Scientist: The target is a TfoX N-terminal domain-containing protein from Comamonadaceae, and the binder is a nanobody.

Target: MSEASSQFVDFIVDRLSAIPRIARTRFFGGTGLSADATQFAMIMGSTVYFVVDKDTRPKYEELGSKCFAYDTKARRVQVRKYFEVPIEIIEDHEALAALARESVLVAQSLKKKPAGKRA

Starting design: EVQLVESGGGLVQPGGSLTLSCAASGFTVSDHPMAWYRQAPGKKRELVAGVLGIRNIDYMDSVKGRFTISRDNAKNSVYLQMNSLRAEDTAVYYCAALFYKPDKGDEDYWGQGTLVTVSS

A model of the two together, with the target as the first chain:
């Protein structure tokens, strides 16, 4: 993570003051943000992603947000659980707080659904 | 069935090298985020190195320049080359794969771990 990326993470965490005790972890070339041991956001470069489910995803799509995606040799993988938070929302204190709280609740709700098996 | 099997751990002197291997079955390693984590006694598990897609490779600061993560798609395996080993690298090393699931909790698959001991 570059010096500028570290400053961006600090900025975002400061703006997320509505979420108590945010923990930061390294996350595949970026930073994961967790509340109560549940990751509700990730920061990749200068892009912030929040967790969505089938009920909240349409709101992000109407804002023009795209899901997190990465390329493999065979295909582009789309991660429909994580959607970009638009800069307009990041700059709007109340809107950001509302989406962040929603993301925490969604992430917690998804954690209670069957996630699959461990080896 | 998804399985990850690590190998290559052992006892090595400071300054030495080891190559850890992670053989995967039940999925294609190039399609999912793959990582090496480590856990020393009394410490939290930490990300050592990860690869996401073609180009996203990341290392924790203390191993940059010494460790290299790589994949061999023909063998469906992930490797961690560890050079210039130090006592503080002593830990159990785990290979992990992350499966993102829309509208469900994510799935993390872990190997059994392989012990690396760096001691004079």
């Amino acid at each position: 993570m570059s010096e500028a990326s570290s400053q961006f993470v600090d900025f975002i965490v400061d703006r997320l003051s509505a979420i108590p005790r945010i923990a930061r972890t390294r996350f595949f070339g970026g930073t994961g943000l967790s509340a109560d041991a549940t990751q509700f956001a990730m920061i990749m470069g200068s892009t912030v992603y929040f967790v969505v489910d089938k009920d909240t995803r349409p709101k992000y799509e109407e804002l023009g947000s795209k899901c997190f995606a990465y390329d493999t040799k065979a295909r582009r993988v789309q991660v429909r659980k994580y959607f970009e938070v638009p800069i307009e929302i990041i700059e709007d204190h109340e809107a950001l707080a509302a989406l962040a709280r929603e993301s925490v609740l969604v992430a917690q709700s998804l954690k209670k659904k069957p996630a699959g098996k461990r080896a | 069935e998804v399985q990850l099997v690590e190998s290559g751990g052992g006892l090595v002197q400071p300054g030495g090298s080891l190559t850890l291997s992670c053989a995967a079955s039940g999925f294609t390693v190039s399609d999912h985020p793959m990582a090496w984590y480590r856990q020393a006694p009394g410490k939290k598990r930490e990300l050592v190195a990860g690869v996401l897609g073609i180009r996203n490779i990341d290392y924790m600061d203390s191993v940059k320049g010494r460790f290299t993560i790589s994949r061999d798609n023909a063998k469906n395996s992930v490797y961690l080359q560890m050079n210039s080993l130090r006592a503080e690298d002593t830990a159990v090393y785990y290979c992990a794969a992350l499966f993102y699931k829309p509208d469900k909790g994510d799935e993390d698959y872990w190997g059994q771990g392989t012990l690396v001991t760096v001691s004079s």

How does the nanobody sit?

Colleague: All the structures here, and all the verdicts on binding, are computed rather than measured. Numbering runs sequentially along each chain, with no antibody scheme.

The binder's Pro33, Ala35, Leu52 and Leu98 gather around target Phe28. In CDR2, Ile54 makes a backbone hydrogen bond with target Asp71, and Asp58 forms a salt bridge with target Arg26. CDR3 lays Tyr100 against target Phe27, Val79 and Tyr82, while its Asp103 and Asp106 pair with target Arg57 and Lys81.

Scientist: What comes of changing the binder's serine 30 to aspartate and leucine 52 to methionine?

Colleague: Predicted binding is improved, and this becomes the incumbent, the design on which further changes build. In CDR1, Ser30 only grazes target Thr72, whereas Asp30 hydrogen-bonds to the backbone of target Lys73. Met52 keeps leucine's contacts with target Phe28, Phe68 and Tyr70. The new bond may help, but either change could be responsible.

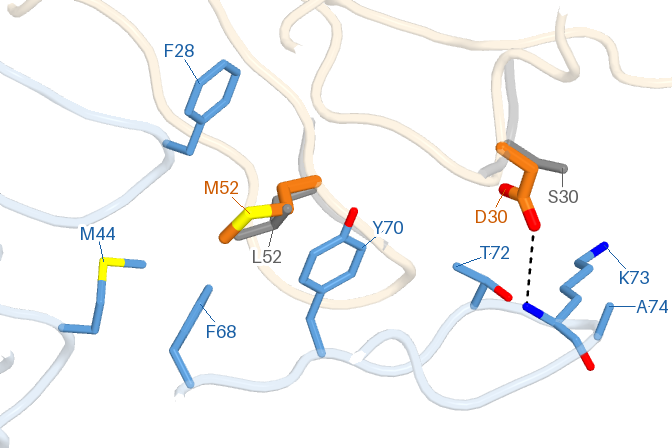
Serine 30 to aspartate and leucine 52 to methionine, with old side chains gray, new ones orange, and target residues, including Phe28, Tyr70 and Lys73, blue. Throughout, dashed lines are the polar contacts of just the one model drawn; the text follows the consensus of the predictions, so the two can differ.

Scientist: And glycine 50 to leucine with aspartate 106 to tyrosine?

Colleague: A large predicted loss, with no reliable placement of the binder. Gly50 in CDR2 lies at the edge of target Phe28, where leucine may not fit, and tyrosine cannot reproduce Asp106's salt bridge to target Lys81.

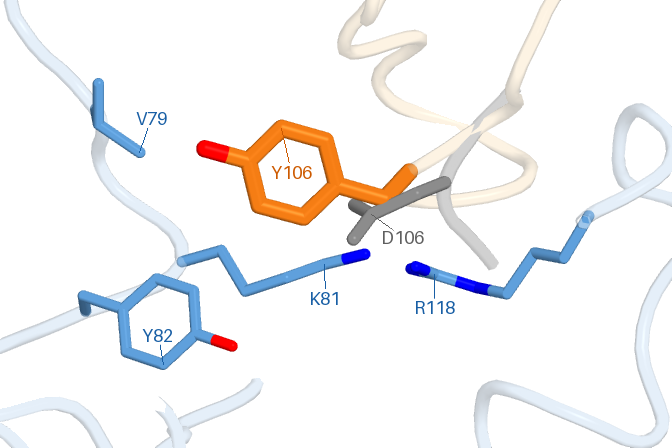
Aspartate 106 to tyrosine, overlaid on the incumbent's pose near target Lys81 and Tyr82.

Scientist: How about glycine 53 to serine and glycine 105 to tyrosine?

Colleague: The predicted effect is strongly negative, and the pose is uncertain. In the incumbent, Gly53 skims target Tyr70 through Thr72, and Gly105 bonds backbone to backbone with target Leu110. Glycine permits close approaches and unusual turns, which these loops may need.

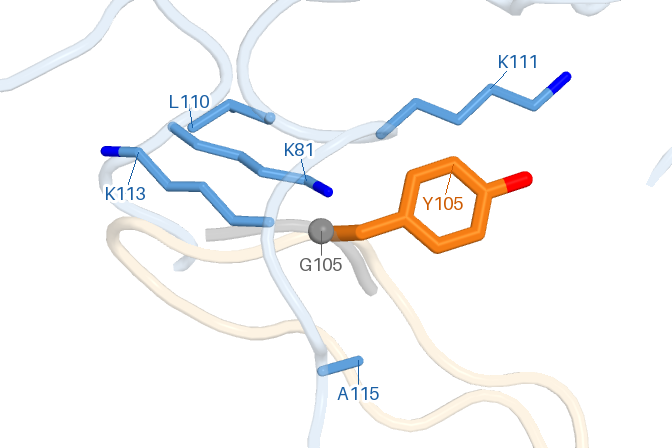
Glycine 105 to tyrosine, near target Lys81, Leu110 and Lys111.

Scientist: Glycine 105 to serine, with aspartate 106 to isoleucine?

Colleague: This design is far less likely to bind, by the model. No convincing complex emerges. Isoleucine removes the charge facing target Lys81, and even a small serine might disturb the CDR3 backbone beside target Leu110.

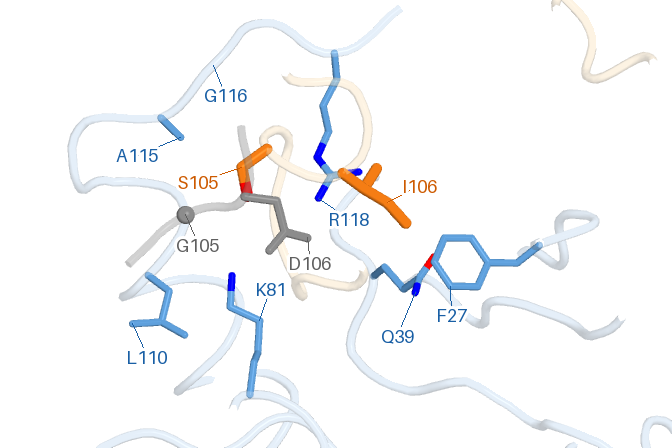
Glycine 105 to serine and aspartate 106 to isoleucine, overlaid on the incumbent's pose near target Lys81 and Leu110.

Scientist: Within CDR2, what about glycine 53 to alanine and isoleucine 54 to methionine?

Colleague: The pair is predicted to impair binding severely. Ile54 ordinarily rests along target Asp71, Thr72 and Lys73. An added methyl next door, or a longer, unbranched side chain, could upset that fit, though there is no trustworthy pose to check.

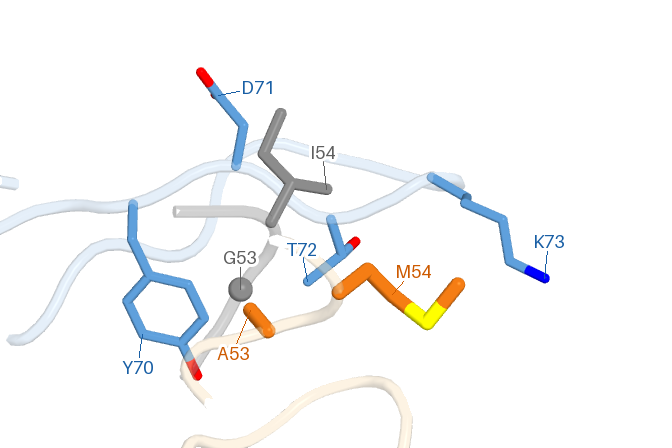
Glycine 53 to alanine and isoleucine 54 to methionine, beside target Tyr70 through Lys73.

Scientist: What follows from aspartate 30 to alanine and tyrosine 100 to valine?

Colleague: Predicted binding is reduced. Ala30 gives up the bond to target Lys73, and Val100 seems too short to reach target Phe27, Val79 and Tyr82. The binder shifts, and its Lys101 loses a backbone bond to target Lys81.

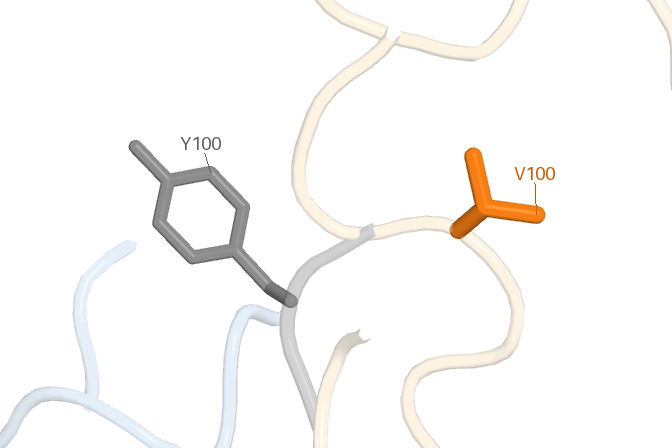
Tyrosine 100 to valine, with the old binder overlaid on the new pose.

Scientist: Tyrosine 59 to arginine and aspartate 103 to asparagine?

Colleague: A predicted loss. Either residue at binder position 59 only brushes target Arg26. Neutral Asn103, however, loses the salt bridge to target Arg57 and the contacts with target Lys54, which suggests that charge matters here as well as shape.

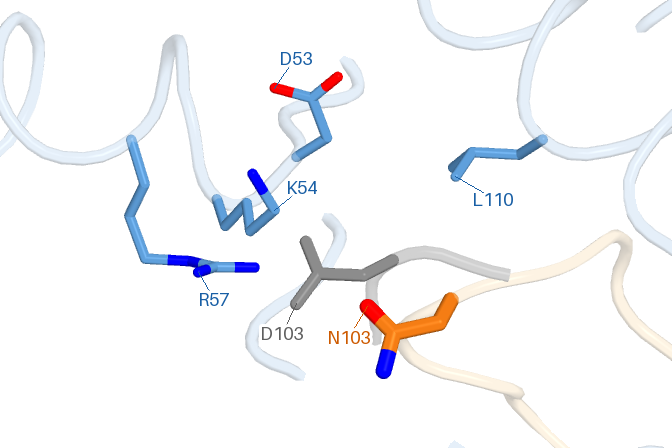
Aspartate 103 to asparagine, with target Lys54, Arg57 and Leu110.

Scientist: How do methionine 34 to phenylalanine and aspartate 108 to asparagine fare?

Colleague: The predicted effect is negative. Direct contacts explain little, as both positions are marginal to the interface before and after. The effect may be indirect: binder Pro33 and Asp58 come off target Phe28, and binder Asp31 trades its bond to target Tyr70 for one to Lys73.

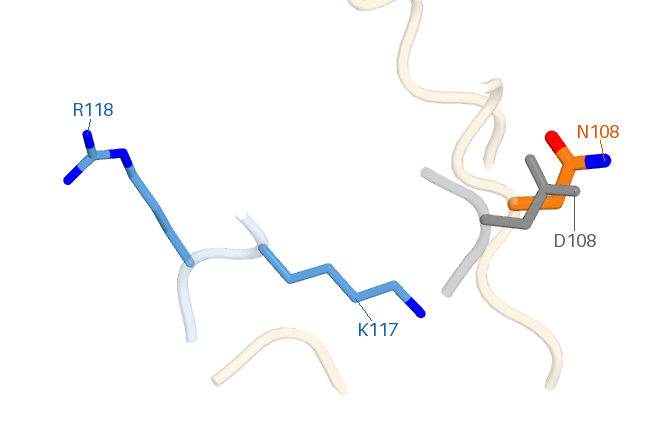
Aspartate 108 to asparagine, near target Lys117 and Arg118.

Scientist: And aspartate 103 to glycine with lysine 104 to proline?

Colleague: Predicted binding is sharply reduced. Gly103 cannot pair with target Arg57, and Pro104 meets target Ala37 instead of making lysine's backbone bond to target Lys81. The pose moves, and binder Lys101 and Gly105 lose their backbone bonds too, plausibly because CDR3 is reshaped.

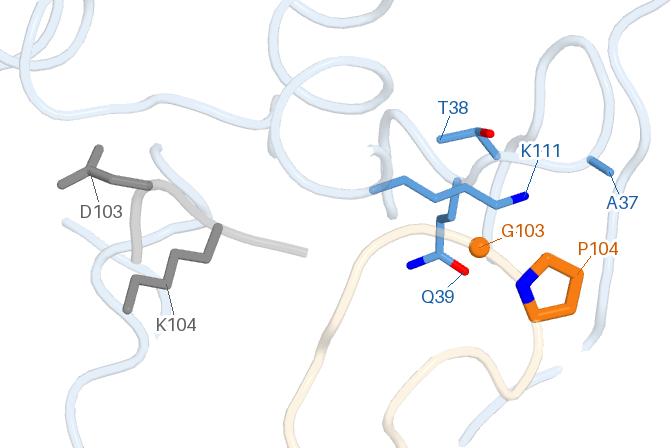
Aspartate 103 to glycine and lysine 104 to proline near target Ala37 and Gln39, with the old binder overlaid on the new pose.

Scientist: What about aspartate 30 to glutamate and tyrosine 100 to aspartate?

Colleague: Predicted binding is essentially unchanged, so the incumbent stays. Glu30 preserves the bond to target Lys73 and leans against it and Thr72. Asp100 keeps contact with target Val79 and forms a salt bridge with target Lys81. These additions may offset losing the ring.

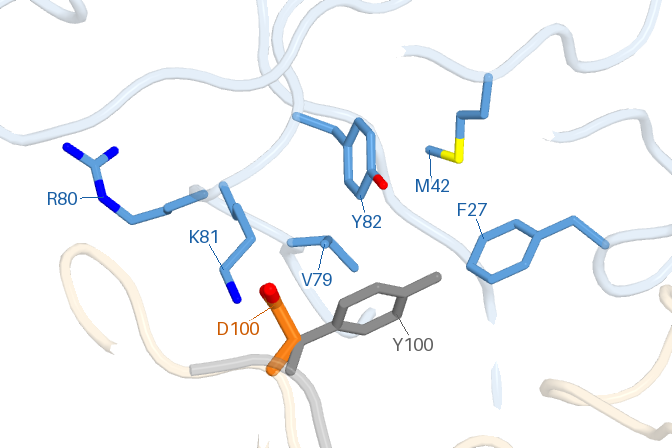
Tyrosine 100 to aspartate, among target Phe27, Val79, Lys81 and Tyr82.

Scientist: Aspartate 31 to isoleucine, with aspartate 106 to serine?

Colleague: That design is less likely to bind, by the model. Ile31 retains the backbone bond to target Tyr70 and touches Thr72, while Ser106 still meets target Lys81 but has no charge to offer it. The binder shifts, drawing its Tyr100 off target Phe27 and Val79.

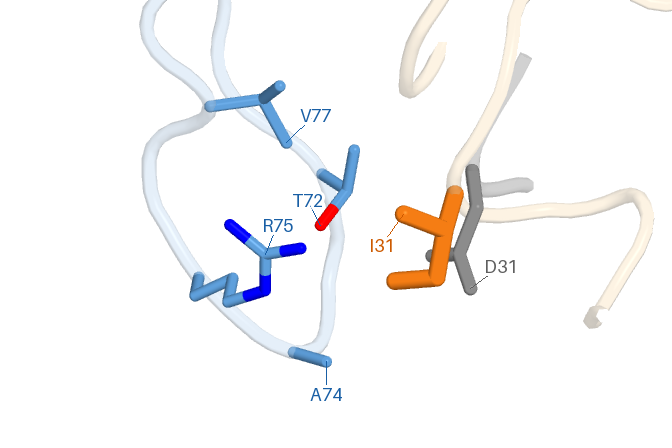
Aspartate 31 to isoleucine, near target Thr72, Ala74 and Arg75.

Scientist: In CDR1, what of aspartate 30 to glycine and proline 33 to alanine?

Colleague: The predicted loss is large. Ala33 still reaches target Phe28, but Gly30 drops the bond to target Lys73. Both changes can loosen a loop, which might explain why the pose moves and binder Tyr100 leaves target Phe27 and Tyr82.

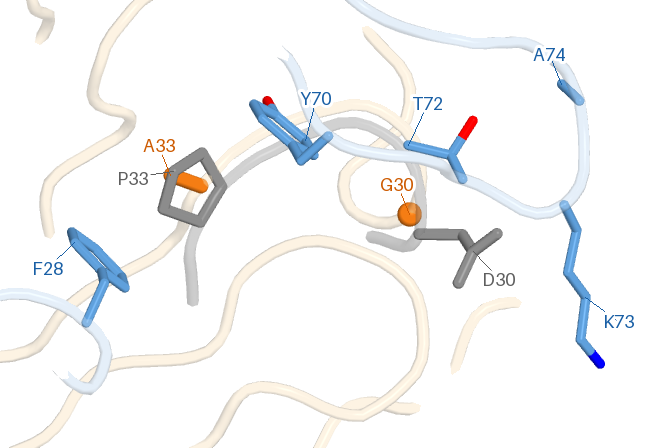
Aspartate 30 to glycine and proline 33 to alanine, with target Phe28, Tyr70 and Lys73.

Scientist: Histidine 32 to tyrosine and aspartate 103 to glutamine?

Colleague: They are predicted to impair binding greatly. Tyr32, like histidine, hardly engages the target, and Gln103 loses the hold on target Lys54 and Arg57. In the altered pose, binder Ala35 slips from target Phe28. The missing charge is again a suspect, though the larger ring may contribute.

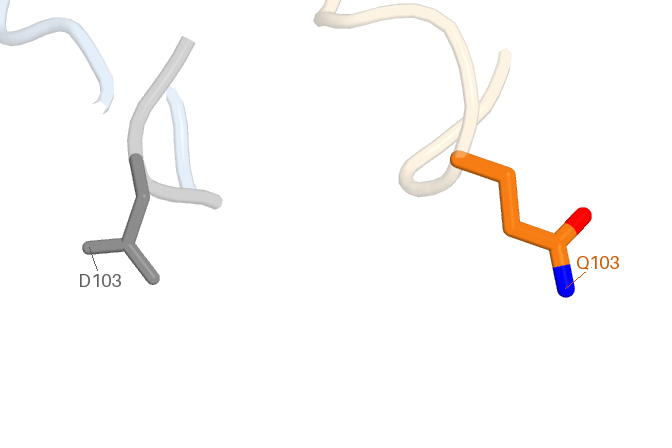
Aspartate 103 to glutamine, with the old binder overlaid on the new pose.

Scientist: How about tyrosine 100 to phenylalanine and lysine 101 to proline?

Colleague: A predicted gain, and both changes pass into the incumbent. Phe100 covers target Phe27, Val79 and Tyr82 without the hydroxyl. Pro101 keeps the backbone bond to target Lys81, as its carbonyl remains available, and may stiffen CDR3 in a suitable shape. Binder Arg55 also gains a salt bridge with target Asp71. The contributions cannot be separated.

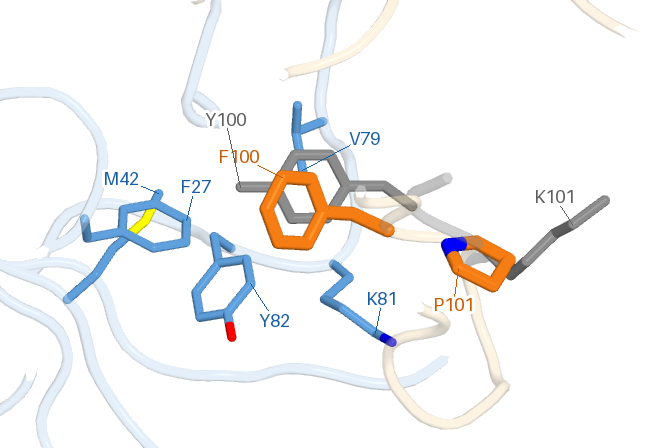
Tyrosine 100 to phenylalanine and lysine 101 to proline, beside target Phe27, Lys81 and Tyr82.

Scientist: And aspartate 31 to phenylalanine with aspartate 58 to threonine?

Colleague: The predicted effect is strongly negative, leaving no dependable pose. In this incumbent, Asp31 pairs with target Arg75 and Asp58 with target Arg26, so removing those charges is a likely cause.

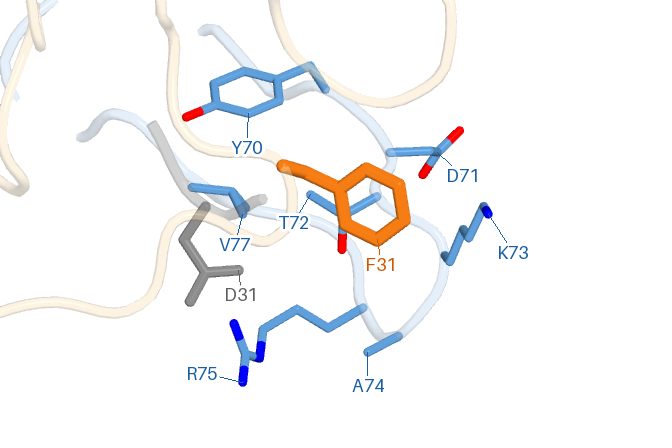
Aspartate 31 to phenylalanine, overlaid on the incumbent's pose near target Tyr70 and Arg75.

Scientist: What happens with aspartate 31 to tyrosine and methionine 52 to isoleucine?

Colleague: Predicted binding is greatly reduced. Tyr31 keeps the backbone bond to target Tyr70 but exchanges the Arg75 salt bridge for contact with target Ala74. Ile52 touches the same aromatic residues as methionine. The pose shifts, taking binder Pro33 and Ala35 off target Phe28.

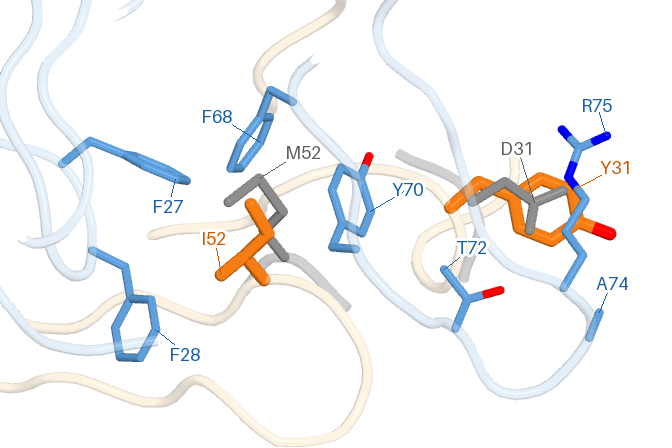
Aspartate 31 to tyrosine and methionine 52 to isoleucine, with target Phe28, Tyr70 and Arg75.

Scientist: And methionine 52 to isoleucine with aspartate 108 to tyrosine?

Colleague: This design is more likely to bind, by the model, and becomes the incumbent. Ile52 again sits against target Phe28, Phe68 and Tyr70. Where Asp108 has no lasting contact, Tyr108 reaches target Phe27 and Phe28, and the binder's framework Tyr37 also meets Phe28. Fuller burial of those rings may explain the gain. Since isoleucine is accommodated here, the previous loss probably involves Tyr31.

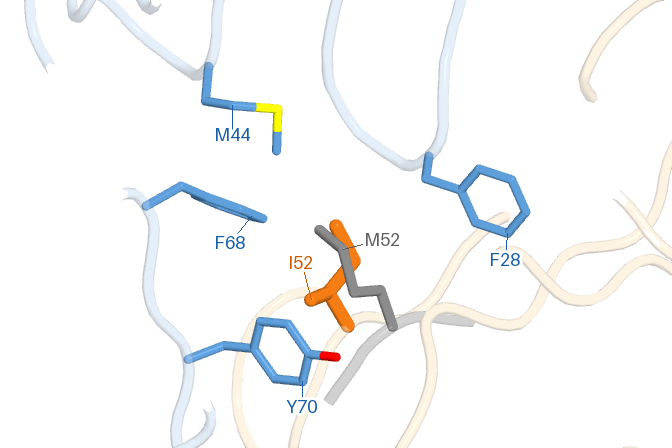
Methionine 52 to isoleucine, among target Phe28, Met44, Phe68 and Tyr70.

Scientist: Aspartate 58 to tyrosine and aspartate 106 to leucine?

Colleague: A large predicted loss. Tyr58 finds the target's N terminus and hydrogen-bonds to its Glu3, while Leu106 lies against target Phe27, Gln39 and Tyr82. Those contacts apparently cannot replace the salt bridges to target Arg26 and Lys81 and the hydrogen bond to Tyr82.

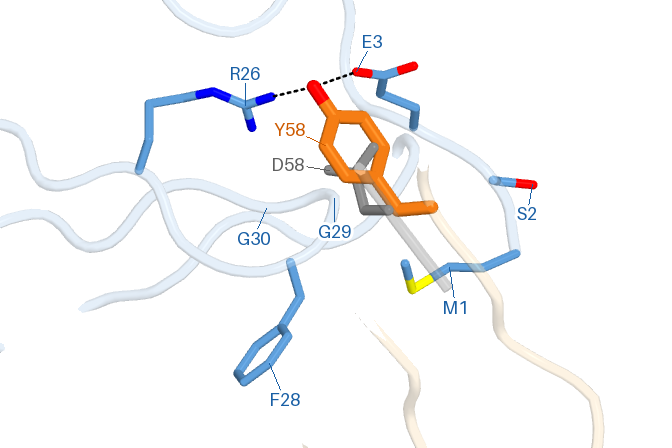
Aspartate 58 to tyrosine, near target Met1, Glu3, Arg26 and Phe28.

Scientist: What about aspartate 30 to serine and phenylalanine 100 to tyrosine?

Colleague: Restoring these starting residues is predicted to impair binding. Ser30 loses the bond to target Lys73 and most of its contact with Thr72. Tyr100 stays against target Phe68, Val79, Lys81 and Tyr82 but leaves Phe27. Either difference could matter.

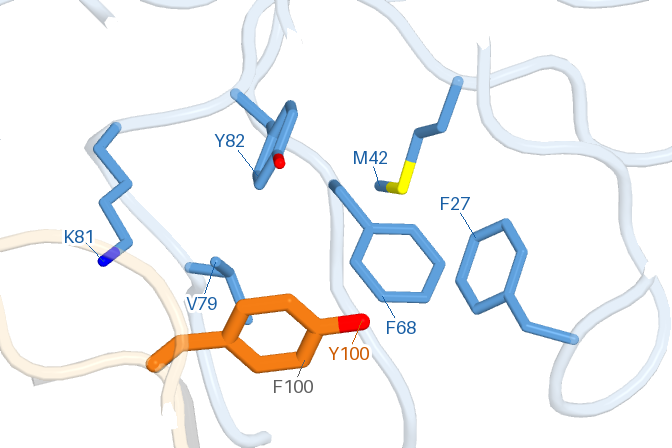
Phenylalanine 100 to tyrosine, among target Phe27, Phe68, Val79 and Tyr82.

Scientist: Which design comes out on top?

Colleague: The one carrying serine 30 to aspartate, leucine 52 to isoleucine, tyrosine 100 to phenylalanine, lysine 101 to proline and aspartate 108 to tyrosine. Its predicted binding is much improved over the start, and its interface is modelled with confidence.

Its sequence: EVQLVESGGGLVQPGGSLTLSCAASGFTVDDHPMAWYRQAPGKKRELVAGVIGIRNIDYMDSVKGRFTISRDNAKNSVYLQMNSLRAEDTAVYYCAALFFPPDKGDEYYWGQGTLVTVSS

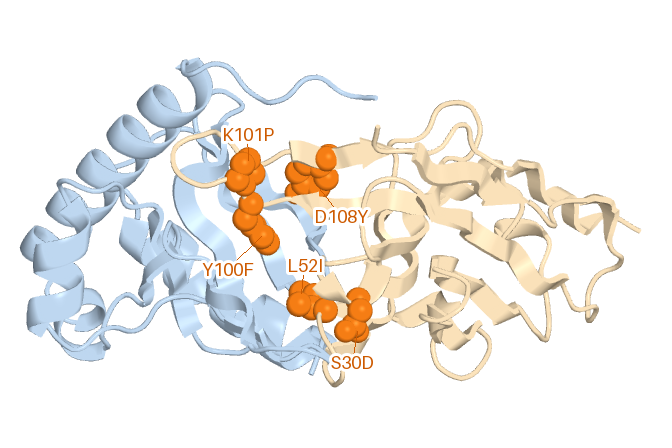
The whole final complex, with the target pale blue, the binder pale orange, and side chains that differ from the start as orange spheres.

Scientist: So what does this target want from a binder?

Colleague: The predictions favor hydrophobic cover for target Phe27, Phe28, Phe68 and Tyr70, supplied by binder Pro33, Ala35, Tyr37, Ile52, Leu98, Phe100 and Tyr108, with proline at 101. Position 100 has some latitude: a design with aspartate there breaks even, while one with valine loses ground.

Around that core, they favor binder aspartates at 58 and 106, facing target Arg26 and Lys81, and an acidic residue at 30, by target Lys73. They also favor keeping binder Asp31 and Asp103, although their salt bridges are absent from the final model.

They argue against trading those acids for neutral side chains, even ones that add contacts, against enlarging binder Gly50, Gly53 or Gly105, and against disturbing the backbone bonds to target Asp71, Lys81 and Leu110. Because the changes all come in pairs, each preference for a single position remains an inference.